# Designing an antibody against a pteridine pyrophosphokinase

Our target was 2-amino-4-hydroxy-6-hydroxymethyldihydropteridine pyrophosphokinase from Bacteroidales: MIPEPQPVRVYLILGSNMGNRRRNLSTAVSLLVTQLAPWLFSDVRESEVLETEPWGMAPGSEPFLNQAISFETTVPPEPLLEVCKWVEQKLGRIAHEPEYDSEGRRIYRPRTIDIDIVLYGDRHVDTPALKIPHPQIEERDYAKRLLKQILY

We began with this antibody Fv: VH: QVQLPESGPRLVKPSETLSLTCSVSGESLKGKLEYFTWIRQHPGKGLEWIGNILTLGVTRYSPSLKTRLTISIDTSKNQFYLRLNSATAADTAVYYCARNGLLNEDSDQPEYAMDVWGQGTTVTVSS VL: DIVMTQSPLSLPVTPGEPASISCRSSQSLQNRYGKKQLDWYLQKPGQSPQLLIYLASKRFSGVPDRFSGSGSGTYFTLKISRVEAEDVGVYYCMQNLRAPYTFGQGTKVEIK

Backbone model:
């Protein structure tokens, strides 16, 4: 008999720098809640939305709007990553109509939302696909700021 | 067309394990973010939720059954399973499997509901 | 646990009449985004349940437009504008807001 796993508090950071950035954030959170609802064991906590300059990107890129969320779940880190990827892909399709070049070929655009799993309880995960704690937390003051608003 | 036939022994002796299989036909379980549900209906009574399983293998169980309950999935066989240990007469029921399909997929507010049900299988727990 | 209470439990009807079934929950079924986590199912005699309405008011594909759902908070209604003989069976509401997911007791609709 495998017992039901205990809920763990998970922290995500979402960012958007394309299209209606605030709507992208709220829609992404709604999609996450829809996908995870049977396995949520707490309310979702949300930080303020914080604007930051894009880093590592071409000049003229639109600034990011960023938000942290947290919730308790029994979903393990790897399946949780799959849900996050699904939301990124789904929102990319919702936010953009298909576009075609002059030869009728479909143009693919970058994703309108990024979702990072930042903390998963006290666990450390280090695989090619997933690193938790997220490596960029220590280098980004805005991430620490947002997480501090929703830490327990 | 998706179908969810249930199968398993119709008679289970007290203290033995109730084991059922839900076979999924008409779609592949791989690469989908949908979840499956076991529901039961006691004789002459209404419906009772038993538990869910996400195709990624994550489960959620009814608190009243969780100490005896295991739900599992085998995507290579396109099947998911119910095991209920230490059966008693109180477990006599019709057992249904159901798919929680993602509806409204073309909107920014897709929603899950049990859109496909198996035909049900009657399990009697008796000496 | 969220308790779901249906009324009436038995509803004899004449074909062509309207019918109305209510469902009351012990807690609000609106999630934090305002979505109403209430579904309706019909179990025809000798059959498994089938989905009629999801999100309180959205008709599932293939369900006739004589079926409509409404409500918010803790009170929800399923209406059949003109009952047909094929509509007999037991109607269940179900909340899917939080586990354990729970059903009403059922409303048996039958031709009198």
């Amino acid at each position: 008999m495998i017992p039901e796993p205990q809920p763990v508090r998970v922290y995500l950071i979402l960012g958007s720098n394309m299209g209606n950035r605030r709507r992208n954030l709220s829609t992404a959170v709604s999609l996450l809640v829809t996908q995870l609802a049977p396995w949520l064991f707490s309310d979702v906590r949300e930080s303020e939305v914080l604007e930051t300059e894009p880093w590592g990107m071409a000049p003229g890129s639109e600034p990011f709007l960023n938000q942290a969320i947290s919730f308790e779940t029994t979903v393990p880190p790897e399946p949780l990553l799959e849900v996050c990827k699904w939301v990124e892909q789904k929102l990319g399709r919702i936010a953009h109509e298909p576009e075609y070049d002059s030869e009728g070929r479909r143009i693919y655009r970058p994703r309108t939302i990024d979702i990072d799993i930042v903390l998963y309880g006290d666990r450390h995960v280090d695989t090619p696909a997933l690193k938790i704690p997220h490596p960029q937390i220590e280098e980004r003051d805005y991430a620490k700021r947002l997480l501090k608003q929703i830490l327990y | 067309q998706v179908q969810l036939p249930e199968s398993g022994p119709r008679l289970v002796k007290p203290s033995e394990t109730l084991s059922l299989t839900c076979s999924v036909s008409g779609e592949s379980l791989k690469g989908k973010l949908e979840y499956f549900t076991w529901i039961r209906q006691h004789p002459g009574k209404g419906l009772e939720w038993i538990g869910n399983i996400l195709t990624l293998g994550v489960t959620r169980y009814s608190p009243s059954l969780k100490t005896r309950l295991t739900i599992s999935i085998d995507t290579s066989k396109n099947q998911f399973y119910l095991r209920l240990n230490s059966a008693t007469a109180a477990d006599t029921a019709v057992y249904y499997c159901a798919r929680n399909g993602l509806l409204n997929e073309d909107s920014d507010q897709p929603e899950y509901a049990m859109d496909v049900w198996g035909q049900g299988t009657t399990v009697t727990v008796s000496s | 646990d969220i308790v779901m209470t249906q009324s009436p439990l038995s509803l004899p009807v004449t074909p062509g009449e309207p019918a109305s079934i209510s469902c009351r929950s012990s807690q609000s079924l609106q999630n934090r985004y305002g979505k109403k986590q209430l579904d309706w199912y019909l179990q025809k005699p000798g059959q498994s349940p089938q989905l009629l309405i999801y999100l309180a008011s959205k008709r599932f594909s293939g369900v006739p437009d004589r079926f409509s759902g409404s409500g918010s908070g803790t009170y929800f209604t399923l209406k059949i504008s003109r009952v047909e003989a094929e509509d007999v069976g037991v109607y269940y509401c179900m909340q899917n807001l939080r586990a354990p997911y729970t059903f009403g007791q059922g409303t048996k609709v039958e031709i009198k």

The site was largely helical, running from Arg23 to Gln35 and from Pro79 to Lys90, with loops contributing Pro38, Trp39, Phe41, Val44, Glu46 and Val75. Numbering is sequential along each chain. Antibody residues always carry a VH or VL label, and unlabelled residues belong to the target.

All the structures and binding outcomes here were computational estimates, and none was measured. A script chose the substitutions, applying each set to the best design so far.

## 1. VH L56T and VH L102V

Let us start with two leucines. VH Leu56 in CDR-H2 packed against Pro79, and VH Leu102 in CDR-H3 against Trp86. Together, the substitutions were predicted to be very harmful, and no reliable pose emerged. Both new side chains were shorter and may have fallen short of their nonpolar partners, though we could not tell which mattered more.

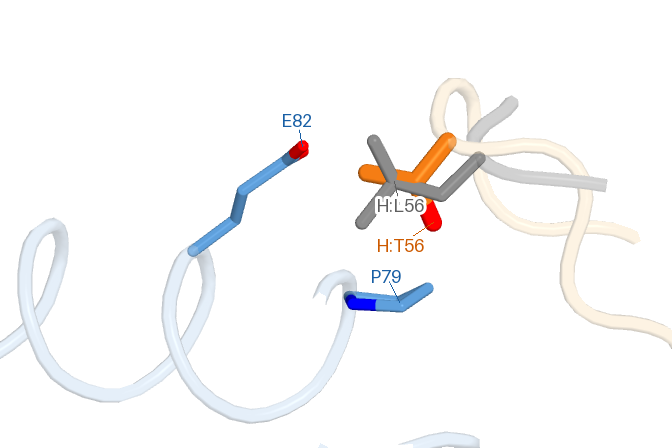
VH L56T near Pro79 and Glu82, with the old side chain gray, the new one orange and target residues blue. Here and below, any dashes link polar atoms that lie close in one sampled model; the text goes by what most predictions agree on, which may be fewer bonds.

## 2. VH L54F and VL Y101L

VH Leu54 rested on Trp39, while VL Tyr101 in CDR-L3 lay against neighboring Pro38. This design was expected to be a far weaker binder, and it could not be placed on the target with confidence. Both positions stayed hydrophobic, so perhaps this loop required particular shapes as well as oily surfaces.

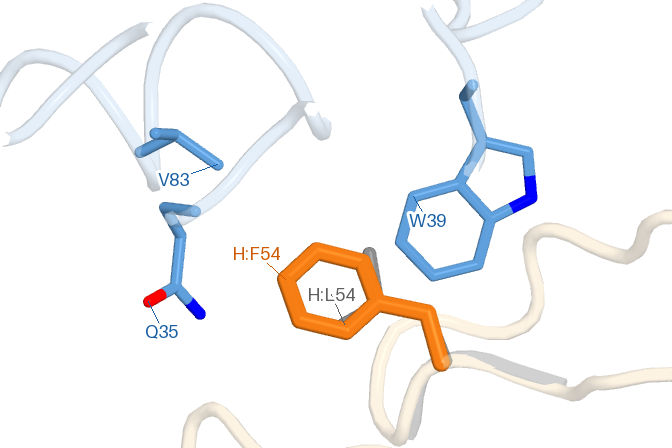
VH L54F beside Gln35, Trp39 and Val83.

## 3. VH P110V

Here we had a single substitution in CDR-H3, where VH Pro110 packed on Leu31. It was computed to be unfavorable. The valine only grazed Leu31 and Thr34. Proline restricts the backbone, and its ring may have held the loop close to this helix.

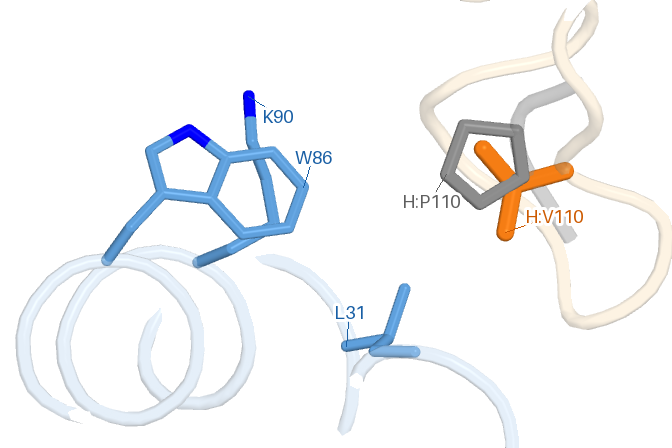
VH P110V with Leu31, Trp86 and Lys90.

## 4. VH E105Y

VH Glu105, also in CDR-H3, was only just in touch with Lys90. Tyrosine was predicted to be harmless, leaving things about level. It packed against Lys90 and Arg93, hydrogen-bonded to Arg93 and formed a backbone hydrogen bond with Lys90. Notice that extra contacts brought no gain, possibly because they only offset the loss of a negative charge near two basic residues. We still had the starting design as our best.

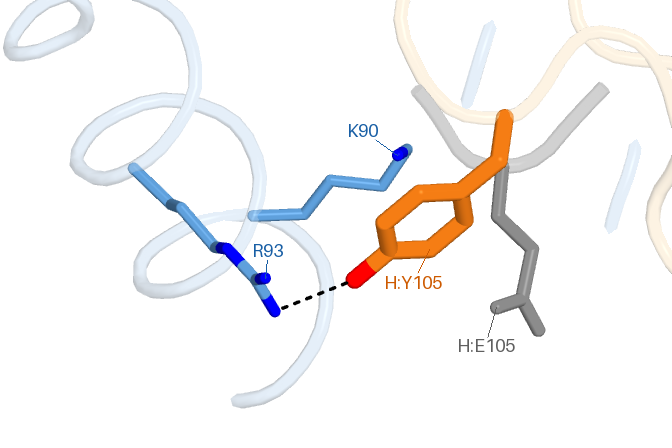
VH E105Y next to Lys90 and Arg93.

## 5. VH L56F and VL Y101H

We returned to VH Leu56, on Pro79, and VL Tyr101, on Pro38. The pair was computed to be strongly unfavorable. The phenylalanine moved over to Glu82 and Val83, and the histidine scarcely reached Pro38.

Elsewhere, VH Val58 gained Pro76 and VH Asp108 gained Thr27. But VH Arg60 lost its packing on Pro38, VH Leu102 left Trp86, and VL Tyr33 lost its hydrogen bond to Glu46. Such scattered changes suggested that the whole antibody had shifted.

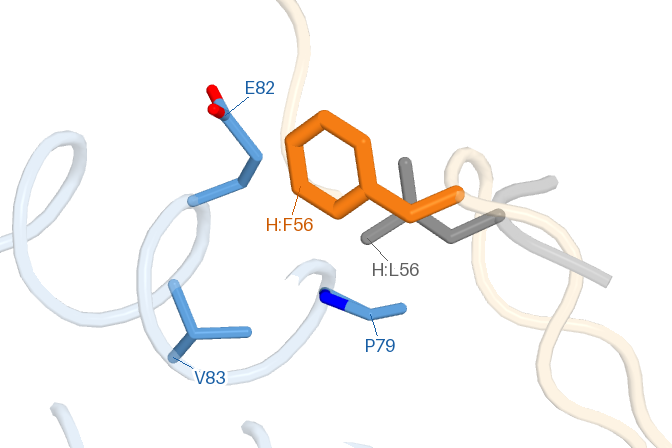
VH L56F among Pro79, Glu82 and Val83.

## 6. VH R60K and VL R32W

Now consider two arginines. VH Arg60 hydrogen-bonded to the Pro38 backbone and packed on Pro38, Trp39 and Phe41. VL Arg32 in CDR-L1 packed on Val44, hydrogen-bonded to its backbone and formed a salt bridge with Glu46.

The prediction was for a weaker binder. The lysine found a salt bridge with Glu4 and kept Pro38 and Trp39, but lost Phe41. The tryptophan lay against Val33, Asp43 and Val44. Both hydrogen bonds to the target backbone were gone, a plausible source of the cost.

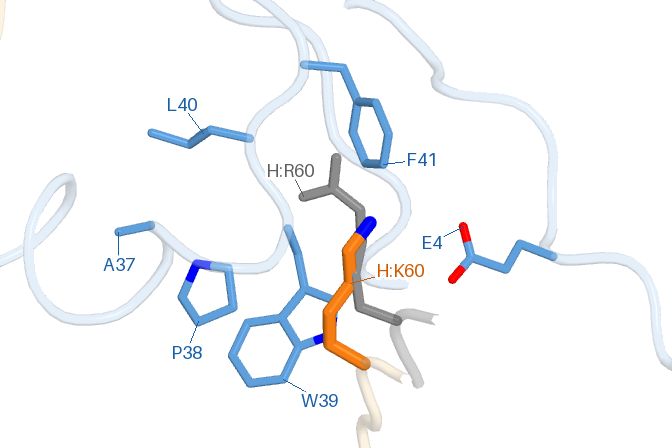
VH R60K near Glu4, Pro38, Trp39 and Phe41.

## 7. VH R60K

What about that lysine alone, replacing the arginine that spanned Pro38, Trp39 and Phe41? It was predicted to be severely harmful, with no dependable pose. Positive charge apparently could not stand in for arginine's flat, hydrogen-bonding guanidinium group. The contacts did not explain why adding VL R32W had softened the damage.

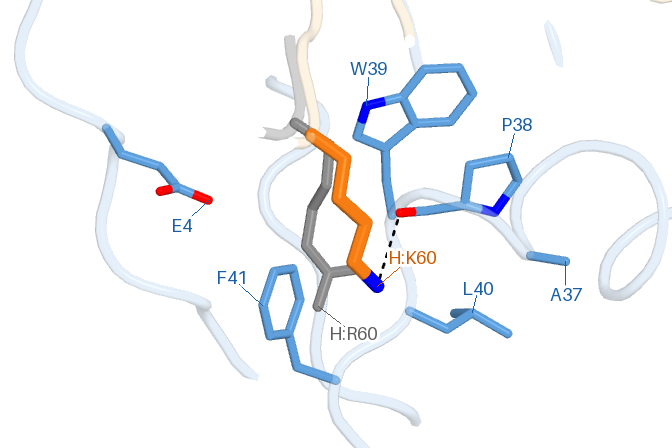
VH R60K beside the loop from Ala37 to Phe41, with Glu4.

## 8. VH V58P and VH E111Q

VH Val58 in CDR-H2 packed against Trp39, Val75 and Pro79, while VH Glu111 in CDR-H3 brushed Thr34. This combination was expected to be a stronger binder and became the best design so far. Both new residues kept the same partners, so the contacts offered no explanation. Proline may have steadied its loop, or removing a charge may have helped. We carried both forward.

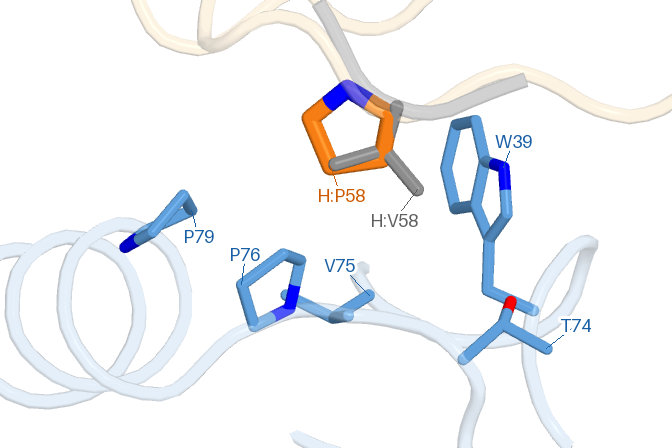
VH V58P with Trp39, Val75 and Pro79.

## 9. VH E105L

In this updated design, VH Glu105 formed a salt bridge with Lys90. Leucine was computed to be unfavorable. It packed against Lys90 but could neither pair with the charge nor offer a side-chain hydrogen bond. Tyrosine had made polar contacts here, which might explain why it was tolerated, although in a different background.

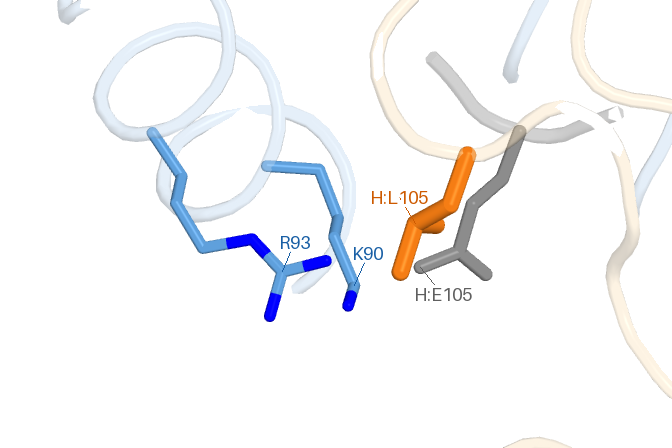
VH E105L facing Lys90 and Arg93.

## 10. VH R60F

VH Arg60 still hydrogen-bonded to the Pro38 backbone and packed on Trp39 and Phe41. With phenylalanine, we expected a much weaker binder, and the model found no trustworthy pose. A ring might seem suited to those aromatic neighbors, but it could not supply the hydrogen bond. Taken with lysine, this suggested a need for both a flat surface and a well-placed donor.

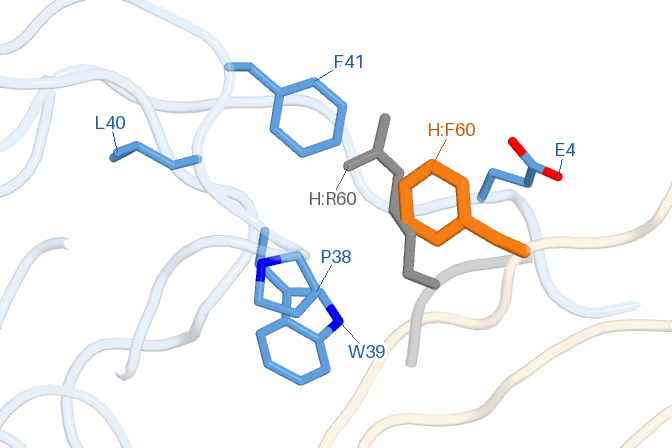
VH R60F near Pro38, Trp39 and Phe41.

## 11. VH L33D and VL Y33D

VH Leu33 in CDR-H1 packed against Gln35, Val83 and Trp86, and VL Tyr33 in CDR-L1 against Val33. The two aspartates were predicted to be very harmful, leaving the binding pose uncertain. Each would have brought a short, charged side chain to a largely nonpolar patch, and Glu82 or Glu46 may have added repulsion.

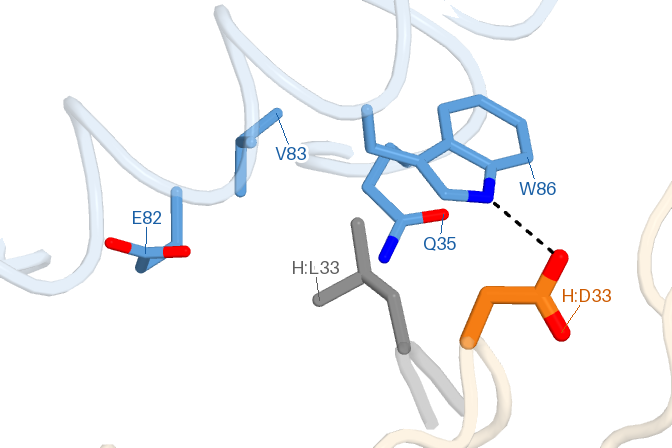
VH L33D with Gln35, Glu82, Val83 and Trp86.

## 12. VH Y112H and VL R32K

VH Tyr112 in CDR-H3 packed on Thr34 and Gln35 and hydrogen-bonded to the latter. VL Arg32 held Val44 and Glu46 as before. Changing both was computed to be unfavorable.

The histidine packed on Thr34, Gln35 and Pro38, with its hydrogen bond going to the Thr34 backbone. The lysine kept both polar links but lost the packing on Val44. Farther away, VH Leu103 gained Trp86, while VH Leu33 left Gln35, VH Leu56 left Glu82, and VH Thr59 lost its backbone hydrogen bond to Trp39. Those losses may have outweighed the gains.

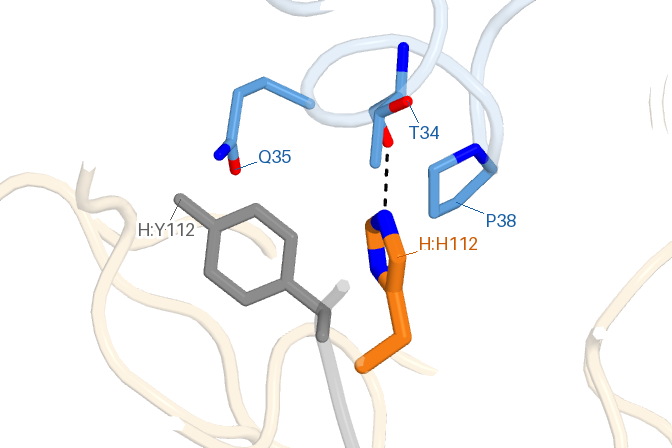
VH Y112H beside Thr34, Gln35 and Pro38.

## 13. VL R32H and VL Y101A

VL Arg32 again linked Val44 and Glu46, while VL Tyr101 now only skimmed Ala37 and Pro38. The resulting design was expected to be a weaker binder. The histidine hardly met Val44, and the alanine had no lasting contact, although VH Leu33 gained a backbone hydrogen bond to Gln35. Both replacements were probably too short for their predecessors' roles.

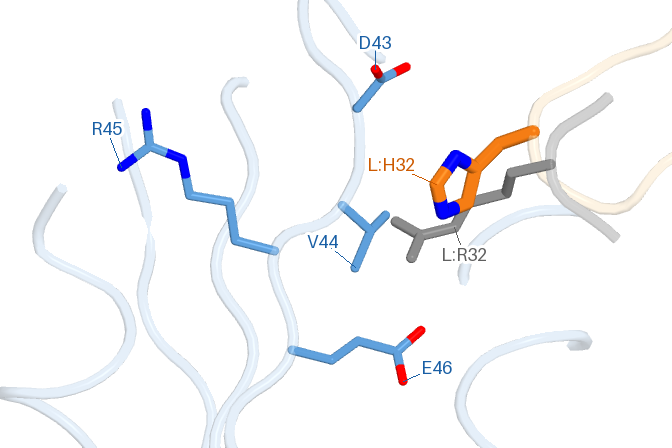
VL R32H alongside Asp43, Val44, Arg45 and Glu46.

## 14. VH K32N and VL R32K

VH Lys32 in CDR-H1 had no steady partner on the target, whereas VL Arg32 engaged Val44 and Glu46. These substitutions were predicted to be helpful, and both entered the best design so far.

The asparagine also stayed clear of the target. The lysine kept only the hydrogen bond to the Val44 backbone, and VH Leu33 traded its packing on Gln35 for a backbone hydrogen bond. The Glu46 salt bridge therefore seemed dispensable. But remember that VL R32K also appeared in design 12, so we could not credit it alone, and the contacts left the gain largely unexplained.

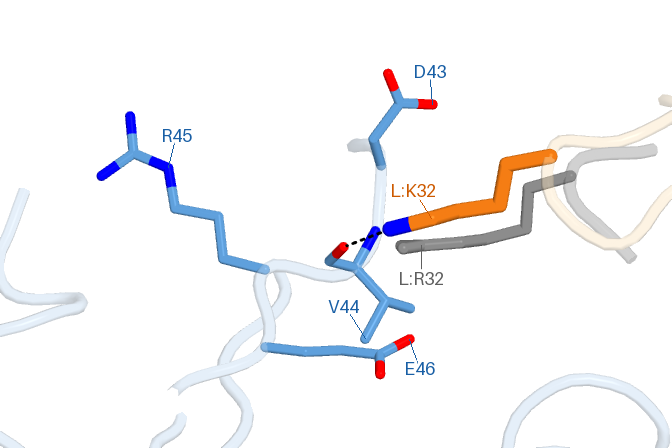
VL R32K near Val44 and Glu46.

## 15. VH Y112V

We came back to VH Tyr112, with its packing on Thr34 and Gln35 and its hydrogen bond to Gln35. Valine was computed to be favorable, and we kept it in the best design so far.

It touched only Thr34. Meanwhile, VH Leu33 regained its packing on Gln35 and VH Asn52 settled against Pro38 and Trp39, though VL Tyr33 left Val33. Removing the ring may have let neighboring loops approach more closely, something histidine, itself a ring, might not have allowed.

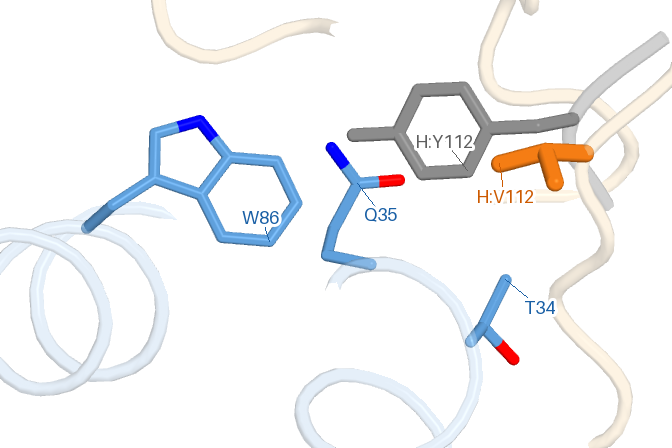
VH Y112V with Thr34, Gln35 and Trp86.

## 16. VH E34H and VH L54I

VH Glu34 in CDR-H1 lightly touched Gln35, and VH Leu54 packed on Trp39. This pair was predicted to give a far weaker binder. The histidine made no steady contact, the isoleucine stayed on Trp39, and VH Tyr61 gained a backbone hydrogen bond to Glu4. These modest changes did not account for so large a drop, though either substitution could have disturbed the antibody's own loops.

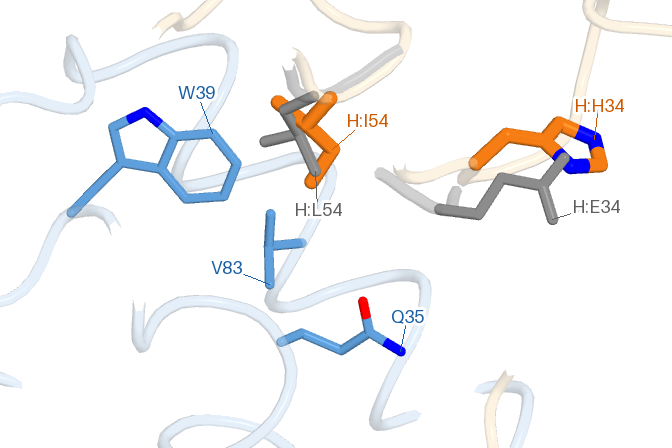
VH L54I and VH E34H around Gln35, Trp39 and Val83.

## What this target wants from a binder

The best overall was design 15, carrying VH K32N, V58P, E111Q and Y112V with VL R32K. It had a confidently modelled interface and was expected to be a far stronger binder than the start.

Its sequence was: VH: QVQLPESGPRLVKPSETLSLTCSVSGESLKGNLEYFTWIRQHPGKGLEWIGNILTLGPTRYSPSLKTRLTISIDTSKNQFYLRLNSATAADTAVYYCARNGLLNEDSDQPQVAMDVWGQGTTVTVSS VL: DIVMTQSPLSLPVTPGEPASISCRSSQSLQNKYGKKQLDWYLQKPGQSPQLLIYLASKRFSGVPDRFSGSGSGTYFTLKISRVEAEDVGVYYCMQNLRAPYTFGQGTKVEIK

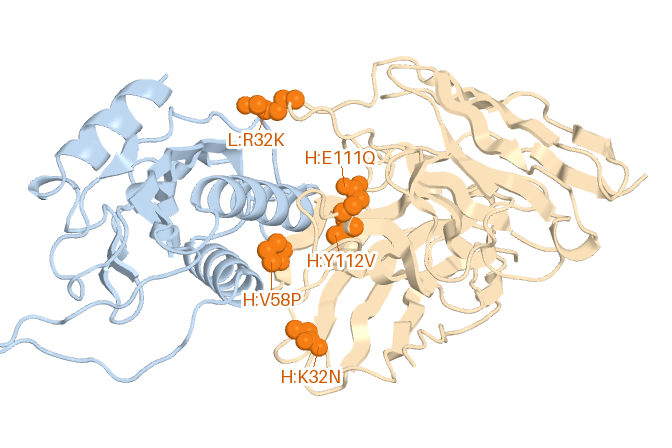
The final complex, with the target pale blue, the binder pale orange and side chains that differ from the start as orange spheres.

So what should we take away? The predictions favored close packing around Pro38 and Trp39, supplied by VH Tyr35, Asn52, Leu54 and Pro58 and by VL Tyr101, with a backbone hydrogen bond from VH Thr59. The clearest preference was for VH Arg60, which combined packing with a hydrogen bond to the Pro38 backbone.

Along the helices, they favored VH Leu33 and VH Leu102 against Trp86, VH Leu56 against Pro79, VH Pro110 against Leu31, and compact VH Val112 against Thr34. At the edges, they favored polar partners: VH Glu105 for Lys90, VL Tyr33 for Glu46, and a long donor such as VL Lys32 for the Val44 backbone.

The predictions argued against lysine or phenylalanine at VH 60, valine at VH 110 and leucine at VH 105. They also discouraged reshaping the leucines, replacing VL Tyr101 or putting charge on nonpolar patches, although that evidence came only from paired substitutions. Above all, they favored a good fit across the whole site over extra contacts at any one residue.